# Tuning a nanobody against Butyrivibrio RimI

The starting design was a nanobody modelled with its CDR2 and CDR3 against a loop-rich, largely acidic surface of the ribosomal protein S18 acetylase RimI from Butyrivibrio. All structures and effects on binding here were predicted computationally, not measured.

Target: MYYRLATIEDLTEICNMIEAAKQLMSEQGIEQWDDVYPVYEDFFEDIKKETMYVVLKDGQLAAIYVISEECDGEYLKCKWENKKPCIIHRFCVSPSFQNNGIGKAVLNHIEAQLTEAGYDSVRLDVFTQNPYALRLYEKNGYVKRGFADWRKGRFLLMEKKLDKSADSIFLTEANENYTDELQKFKEEVLQADKDNDDQFAGCMGLRDCSTAKEWIDTL

Starting nanobody: EVQLLESGGGEVQPGGSLRLSCAASGFTLSDYMMSWYRQAPGKQREWVSVINSKGDTNYAESVKGRFTISRDNAKNTLYLQMSSLRAEDTAVYYCARTSPRGGHLTVDSWGQGTLVTVKP

Co-folded model of the target and the binder:
């Protein structure tokens, strides 16, 4: 997968993907996004600020995400354990790329990207009526720090500590010559996650409505 | 200085109608997402409706089909037309200037509120 900053030329494809994601989420009963948000102007501003990224697989748009230090005021009311956060916003995997482990792969890439940039933590909010997104973050080490009640309902405010590992950084730099082995390892990890976590926030369909209800009840 | 001044609250019987107004000053209303919130006695303040700069609207499920948000850009005024009012609509209604930052409607300015009472 190829990661880069979004450009103005990407806007049409981004908007089309997001509209498809909104439709899929609505069919699954996840009313997180609507005609008011997110829209073209939100993505245009993200691109101007150089905070939006596109993820390409085989030359096709597979996902988008936004990373920035900006956050809603409700974040200020949480007791965070880490002091140098970056926030993930508007994270979405294309409906055309579901069930391929892309969500976890992109999340891992973002965390590595932010670690390299000197952040000590990631913060995000996740809709409590989206059990696949909740499971994705919980399985990947995100811890609930609080919640906010916004227009769509309750969101959890979550944090993950980024641990700068000299061995991890050093291994990555040293092993660029072993790209095929790294790709095989990545594929094995994605296959294992596909069995347990192949749907997630934004573009994910629900795997099981009974599971979704059970998750919501335990929050 | 940003100011939001609500009016139009009062007492109404079940099934009745009211129109709330919010006169904005210190900023151009159409450049922002504008919202209505309400707070019933003993409850948390809750979102009611939103209109974005393009004029797209959305509503809380509890009011959908009964309430209509609109604005008059020439008067710099936001409106909430409420119809088919019910006892559970009794609340103080707040006009809010909101920001799309972070993907959620974060309120950066509140009005003083106007009381709507629907008699049981």
């Amino acid at each position: 997968m190829y990661y880069r900053l979004a450009t103005i030329e990407d806007l049409t494809e981004i908007c089309n993907m997001i509209e498809a994601a909104k439709q899929l989420m609505s069919e699954q009963g996840i009313e997180q996004w609507d005609d008011v948000y997110p829209v073209y102007e939100d993505f245009f501003e993200d691109i101007k600020k150089e905070t939006m990224y596109v993820v390409l697989k085989d030359g096709q748009l597979a996902a988008i995400y936004v990373i920035s230090e900006e956050c809603d005021g409700e974040y200020l009311k949480c007791k965070w354990e880490n002091k140098k956060p970056c926030i993930i916003h508007r994270f979405c995997v294309s409906p055309s790329f579901q069930n391929n482990g892309i969500g976890k792969a992109v999340l891992n890439h973002i965390e590595a990207q932010l670690t390299e940039a000197g952040y000590d933590s990631v913060r995000l909010d996740v809709f409590t009526q989206n059990p696949y997104a909740l499971r994705l973050y919980e399985k990947n080490g995100y811890v609930k720090r609080g919640f906010a009640d916004w227009r769509k309902g309750r969101f959890l405010l979550m944090e993950k500590k980024l641990d700068k590992s000299a061995d991890s950084i050093f291994l990555t730099e040293a092993n660029e010559n072993y790209t095929d082995e790294l790709q095989k390892f990545k594929e094995e990890v994605l296959q294992a996650d596909k069995d347990n976590d192949d749907q997630f926030a934004g573009c994910m369909g629900l795997r099981d409505c009974s599971t979704a209800k059970e998750w919501i009840d335990t929050l | 200085e940003v100011q939001l001044l609500e009016s139009g609250g009062g007492e109404v019987q079940p099934g009745g109608s009211l129109r709330l107004s919010c006169a904005a000053s210190g900023f151009t209303l159409s450049d922002y997402m504008m919202s209505w919130y309400r707070q019933a006695p003993g409850k948390q303040r809750e979102w009611v409706s939103v209109i974005n700069s393009k004029g797209d609207t959305n509503y809380a499920e509890s009011v959908k089909g009964r309430f209509t948000i609109s604005r008059d850009n020439a008067k710099n005024t936001l409106y909430l037309q409420m119809s088919s009012l019910r006892a559970e609509d009794t609340a103080v209604y707040y006009c809010a200037r909101t920001s799309p930052r972070g993907g959620h409607l974060t309120v950066d300015s509140w009005g003083q509120g106007t009381l709507v009472t629907v008699k049981p």

Numbering runs sequentially along each chain, without an antibody scheme. CDR2 gathered around target V36, flanked by target D34 and E41. CDR3 set H104 among target D72, D125, W150 and F155, while the binder's W47 and L105 leaned on target R151.

## 1. N58L+G103W

In CDR2, N58 hydrogen-bonded to target D34; in CDR3, G103 grazed target Y37 and R90. Leucine and tryptophan were predicted to weaken binding greatly. No reliable pose emerged, so either the lost polar group or the added bulk could be responsible.

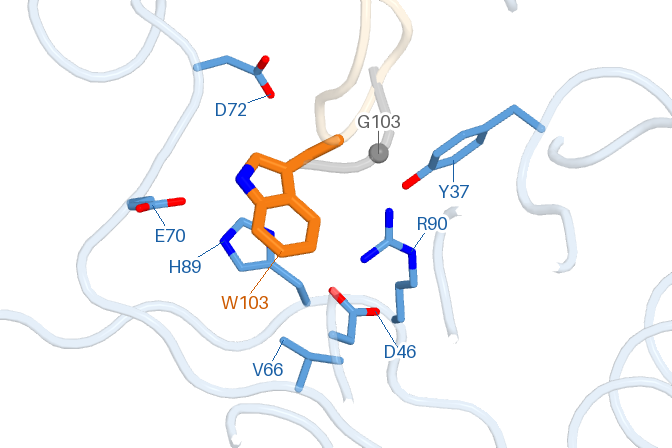
G103W near target Y37, H89 and R90, with the old residue gray, the new one orange and the target blue. Each close-up shows one of several predicted models, with close polar atoms joined by dashes; the text goes by what most predictions agree on, which may be fewer bonds.

## 2. N52H+K54G

Within CDR2, N52 rested on target V36 and K54 formed a salt bridge with target E41. Changing both was expected to hurt badly. The binder could not be placed confidently, though glycine necessarily gives up that salt bridge, a plausible cost.

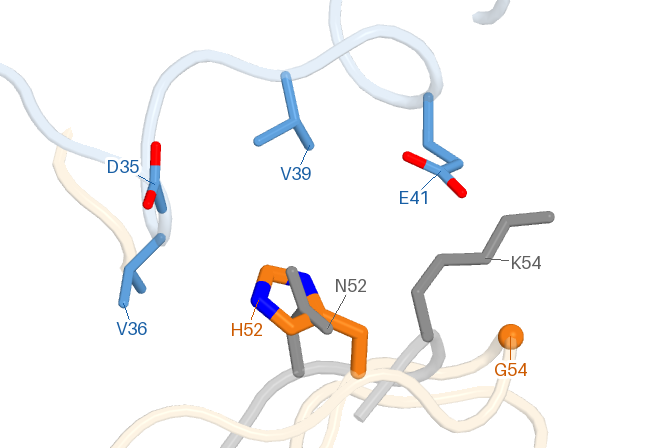
N52H+K54G beside target D35, V36 and E41.

## 3. S53T+D56S

S53 in CDR2 had no steady partner, and nearby D56 lay against target V36. This pair was predicted to strengthen binding and became the running best. T53 stayed free and S56 still met target V36, so contacts do not explain the gain. Shedding a negative charge near target D35 may have helped.

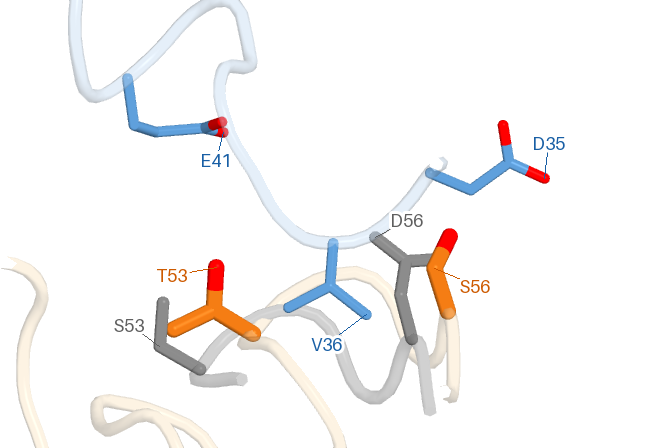
S53T+D56S with target D35, V36 and E41.

## 4. G103Y

G103 bonded through its backbone to target Y37. Tyrosine was expected to help and was carried forward. It kept that bond, added a backbone bond to target D72 and packed against target H89 and R90. The H104 backbone also gained target D72, and L105 reached target Y37, suggesting a better-seated loop.

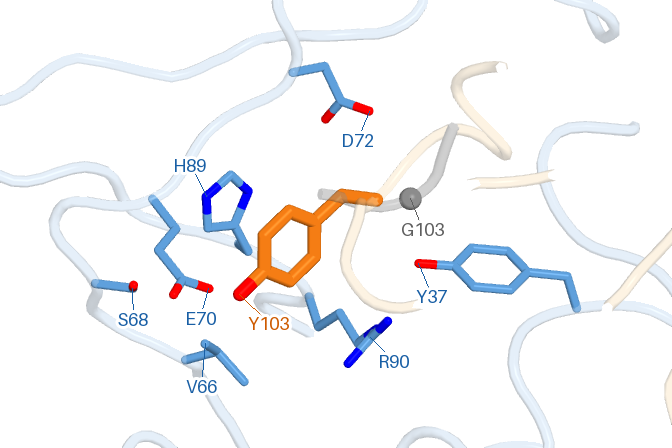
G103Y among target Y37, D72, H89 and R90.

## 5. Y103E

Glutamate replaced the ring lying on target H89 and R90. The prediction was weaker binding. E103 turned toward target Q32, W33 and F155, close to the like-charged target D125, and the backbone bonds from binder 103 and 104 to target D72 vanished. The new contacts apparently did not repay that loss.

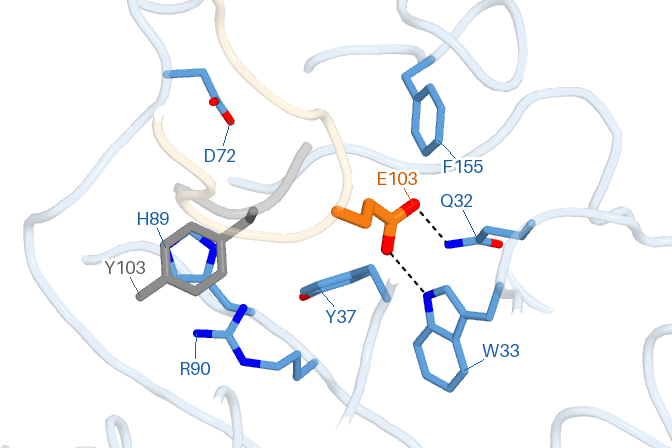
Y103E with target Q32, W33, Y37 and F155.

## 6. S56H+Y103M

S56 only brushed target D35 and V36, whereas Y103 engaged target Y37, D72, H89 and R90. Together, the changes were expected to hurt severely. H56 bonded to the backbone of target D35, but M103 shifted toward target Q32, W33 and F155. H104 lost its bonds to target D72 and D125, so a disturbed CDR3 seems the likelier cause.

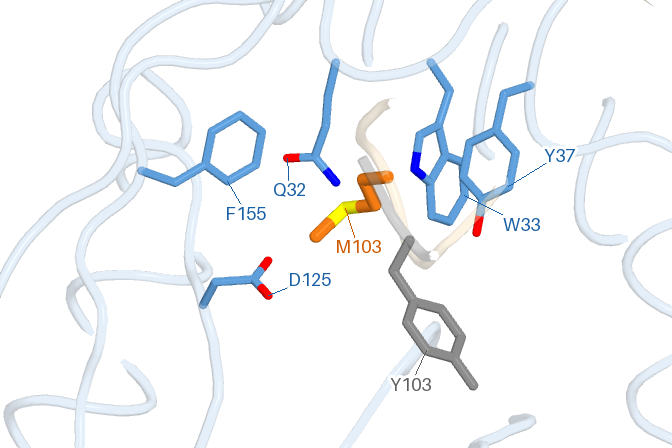
Y103M near target Q32, W33 and F155, with the old binder laid onto the new pose.

## 7. Y103D

Aspartate took the place of the tyrosine against target H89 and R90. Predicted binding was about unchanged, and the running best kept Y103. D103 retained both neighbors and formed a salt bridge with target R90, perhaps offsetting the lost backbone bonds to target Y37 and D72. It too sat near target D125, so repulsion alone probably does not explain the glutamate result.

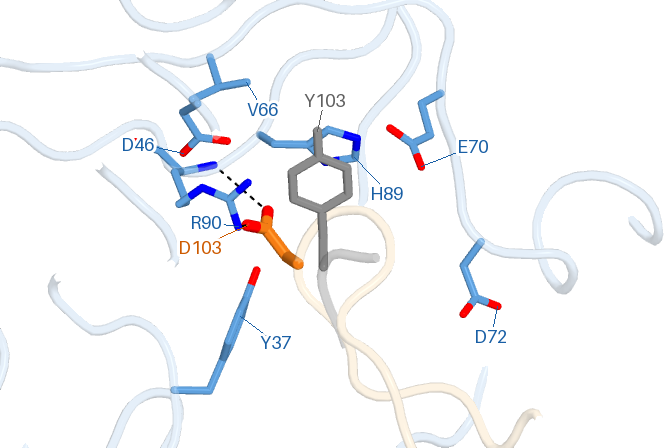
Y103D beside target D72, H89 and R90.

## 8. M33I+T106H

M33 in CDR1 skimmed target V36 and Y37, and T106 in CDR3 hydrogen-bonded to target D72. Binding was predicted to strengthen, making this the running best. I33 had no steady contact, while H106 kept the bond and added packing on target W150, as suits a polar aromatic ring. N52 and S56 also gained target D35, and P100 met target Y37, but neither change can take sole credit.

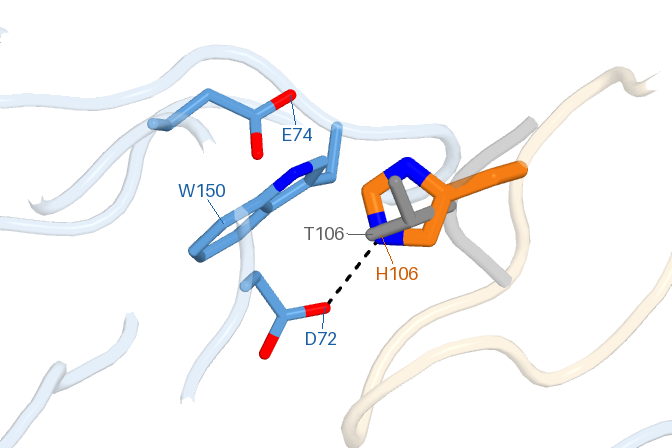
T106H with target D72, E74 and W150.

## 9. N52S+Y103I

N52 bonded to the backbone of target D35 and V36; Y103 now lay against target V66, E70, H89 and R90. The pair was predicted to weaken binding sharply. S52 lost those bonds, and I103 packed only on target H89, though its backbone bonded to target Y37 and R90. Binder 103, 104 and 106 all lost hydrogen bonds to target D72, probably an expensive loss.

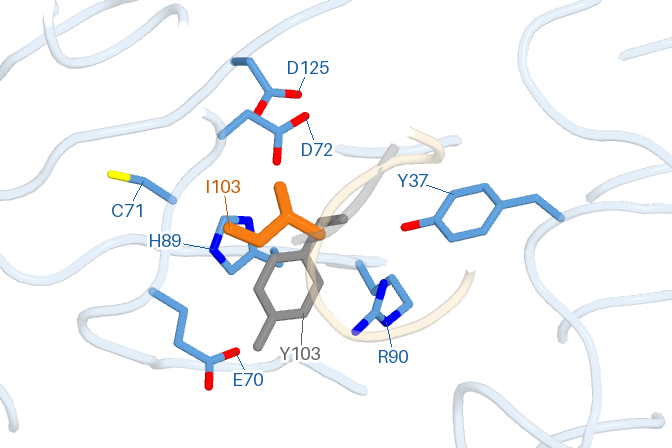
Y103I among target Y37, D72, H89 and R90.

## 10. N58P+Y103R

N58 held its hydrogen bond to target D34, and Y103 sat against target H89 and R90. Proline and arginine were expected to hurt considerably. P58 touched target D34 and V36 without bonding, and N52 lost its bonds to the target backbone. R103 paired with target E70 but approached the positive target R90. Both CDR2 distortion and repulsion are plausible.

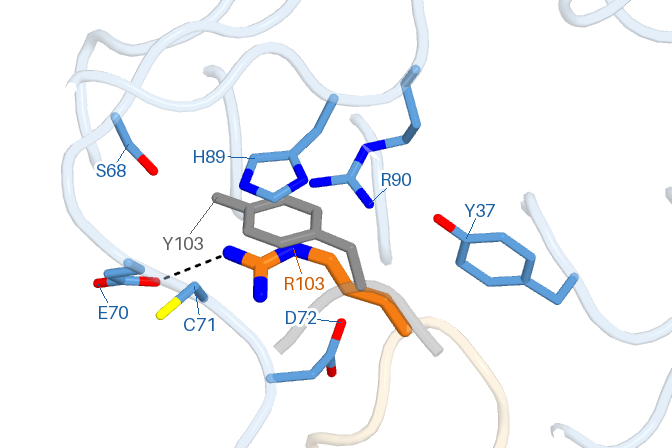
Y103R near target E70, H89 and R90.

## 11. S56N+Y103M

S56 touched target D35, while the Y103 backbone bonded to target Y37 and D72. Much weaker binding was predicted. N56 gained a bond to the backbone of target D35, but M103 made only glancing contacts and H104 loosened from target D72 and D125. The resemblance to variant 6 casts suspicion on methionine, although neither variant isolated it.

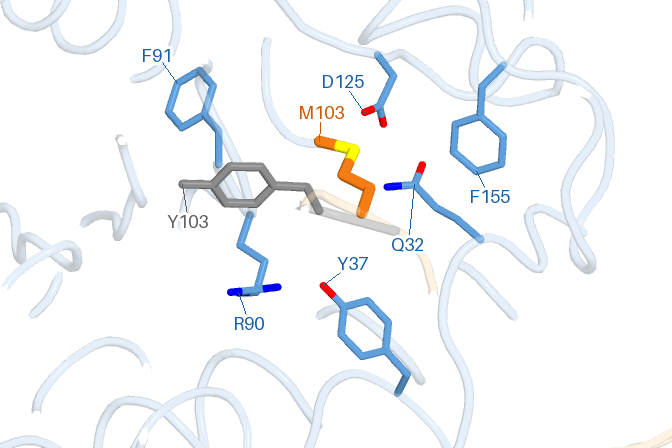
Y103M near target Q32, F91 and D125, with the old binder laid onto the new pose.

## 12. N58I+H104K

N58 bonded to target D34, and H104 bonded to target D72 and D125 while lying against target W150 and F155. These changes were expected to hurt greatly, and no trustworthy pose resulted. Lysine might complement the acids, but probably cannot reproduce histidine's flat fit against aromatic rings.

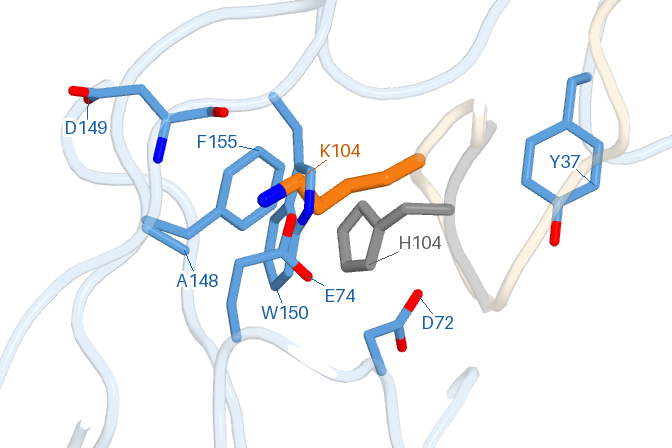
H104K near target D72, W150 and F155, with the variant laid onto the earlier pose.

## 13. N52G+Y103G

N52 gripped the backbone of target D35 and V36, and Y103 covered target V66, E70, H89 and R90. Two glycines were predicted to strengthen binding, and both entered the running best. G52 hardly met target V36, but G103 preserved the backbone bonds to target Y37 and D72. G102 gained one to target R90, and N58 switched its hydrogen bond from target D34 to K152. Flexibility may have let the loops settle; in this combination, the tyrosine ring was dispensable.

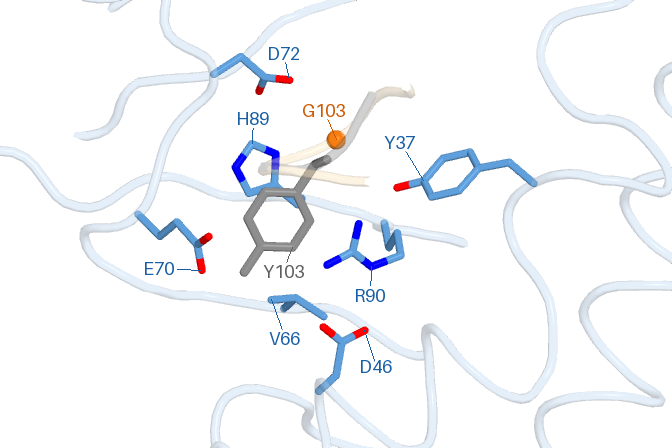
Y103G with target Y37, D72, H89 and R90.

## 14. G102Y+H106T

The G102 backbone bonded to target R90, and H106 contacted target D72 and W150. Predicted binding weakened steeply. Y102 found target E70, C71, D72 and H89 but lost the backbone bond, as did G103 with target D72. T106 still bonded to target D72 but lacked the packing. The added bulk apparently could not make up for these losses.

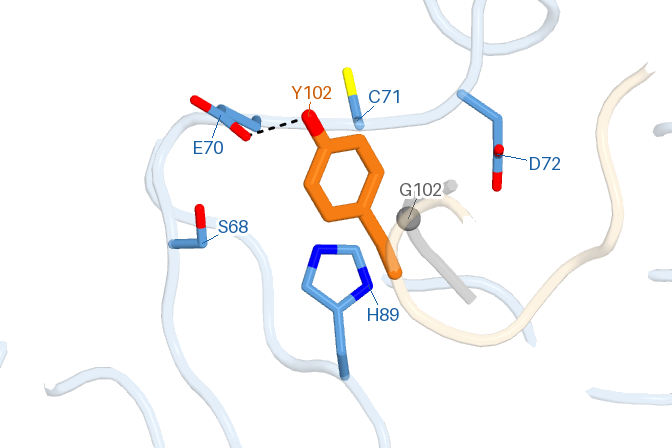
G102Y against target E70, C71, D72 and H89.

## 15. N58I+R101S

N58 rested on target D34 and bonded to target K152, while R101 in CDR3 lightly touched target E70, C71 and D72. The combination was expected to hurt badly. With the pose uncertain, one can only suspect the missing amide or the reduced positive charge near acidic residues.

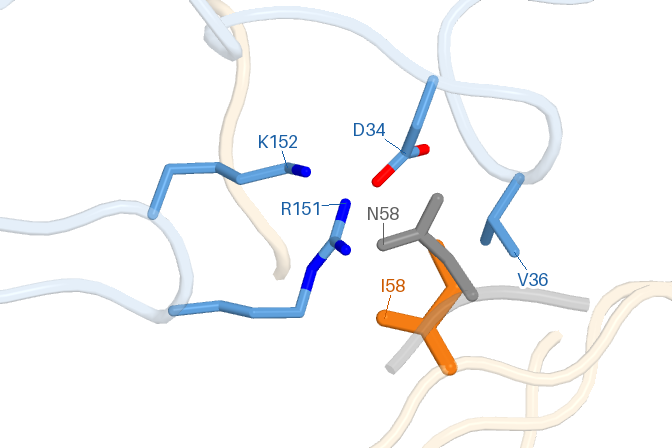
N58I beside target D34, V36, R151 and K152.

## 16. K54G+N58I

K54 paired with target E41, and N58 contacted target D34 and K152. Replacing both was predicted to weaken binding greatly. No dependable placement was found, perhaps because CDR2 had lost two polar anchors at once.

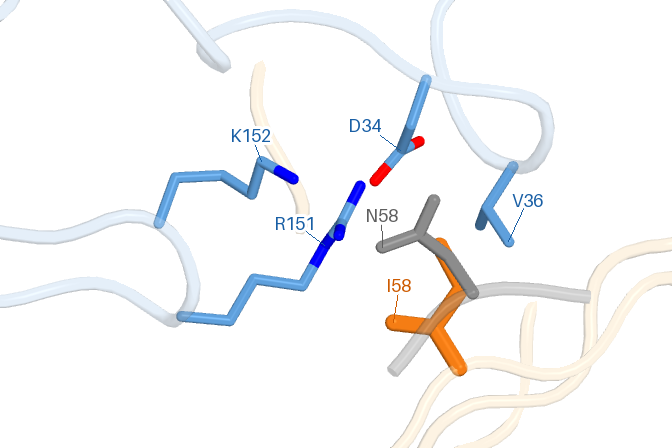
N58I with target D34, R151 and K152.

## 17. V50W+R101E

V50 in CDR2 sat against target V36, and R101 hovered by target E70 and D72. This pair was expected to hurt severely, leaving the binding mode unresolved. Tryptophan may have crowded a small hydrophobic contact, and glutamate may have been repelled by the acidic loop.

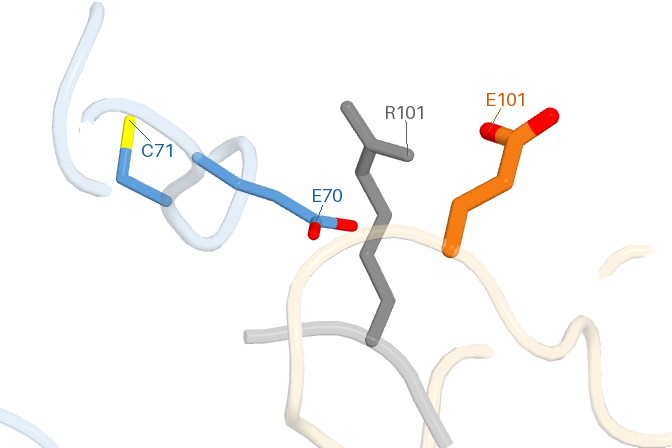
R101E near target E70 and C71, with the variant laid onto the earlier pose.

## What this target wants

The best design overall was variant 13, carrying M33I+N52G+S53T+D56S+T106H, with position 103 back at glycine. It was predicted to bind far more strongly than the start.

Final nanobody: EVQLLESGGGEVQPGGSLRLSCAASGFTLSDYIMSWYRQAPGKQREWVSVIGTKGSTNYAESVKGRFTISRDNAKNTLYLQMSSLRAEDTAVYYCARTSPRGGHLHVDSWGQGTLVTVKP

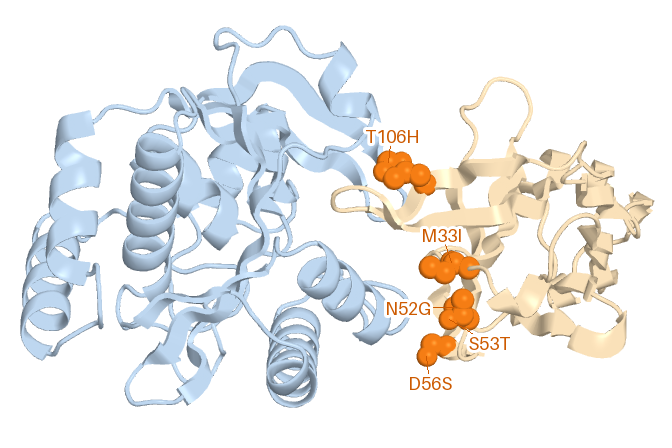
The final complex, with the target pale blue, the binder pale orange and side chains that differ from the start as orange spheres.

The predictions favor a CDR3 whose backbone bonds to target Y37, D72 and R90. Glycine suits binder 102 and 103, although 103 also accommodated tyrosine or aspartate. Histidines at binder 104 and 106 combine hydrogen bonds to target acids with packing on target W150, supported by P100, L105 and framework W47 against target Y37 or R151.

In CDR2, they favor compact V50 on target V36, positive K54 opposite target E41, small neutral S56 by target D35 and polar N58 between target D34 and K152. They disfavor glutamate at binder 103. On the less certain evidence of paired changes, they also argue against methionine, isoleucine, arginine or tryptophan there, bulk at binder 50 or 102, and replacing the binder's K54, N58, R101 or H104.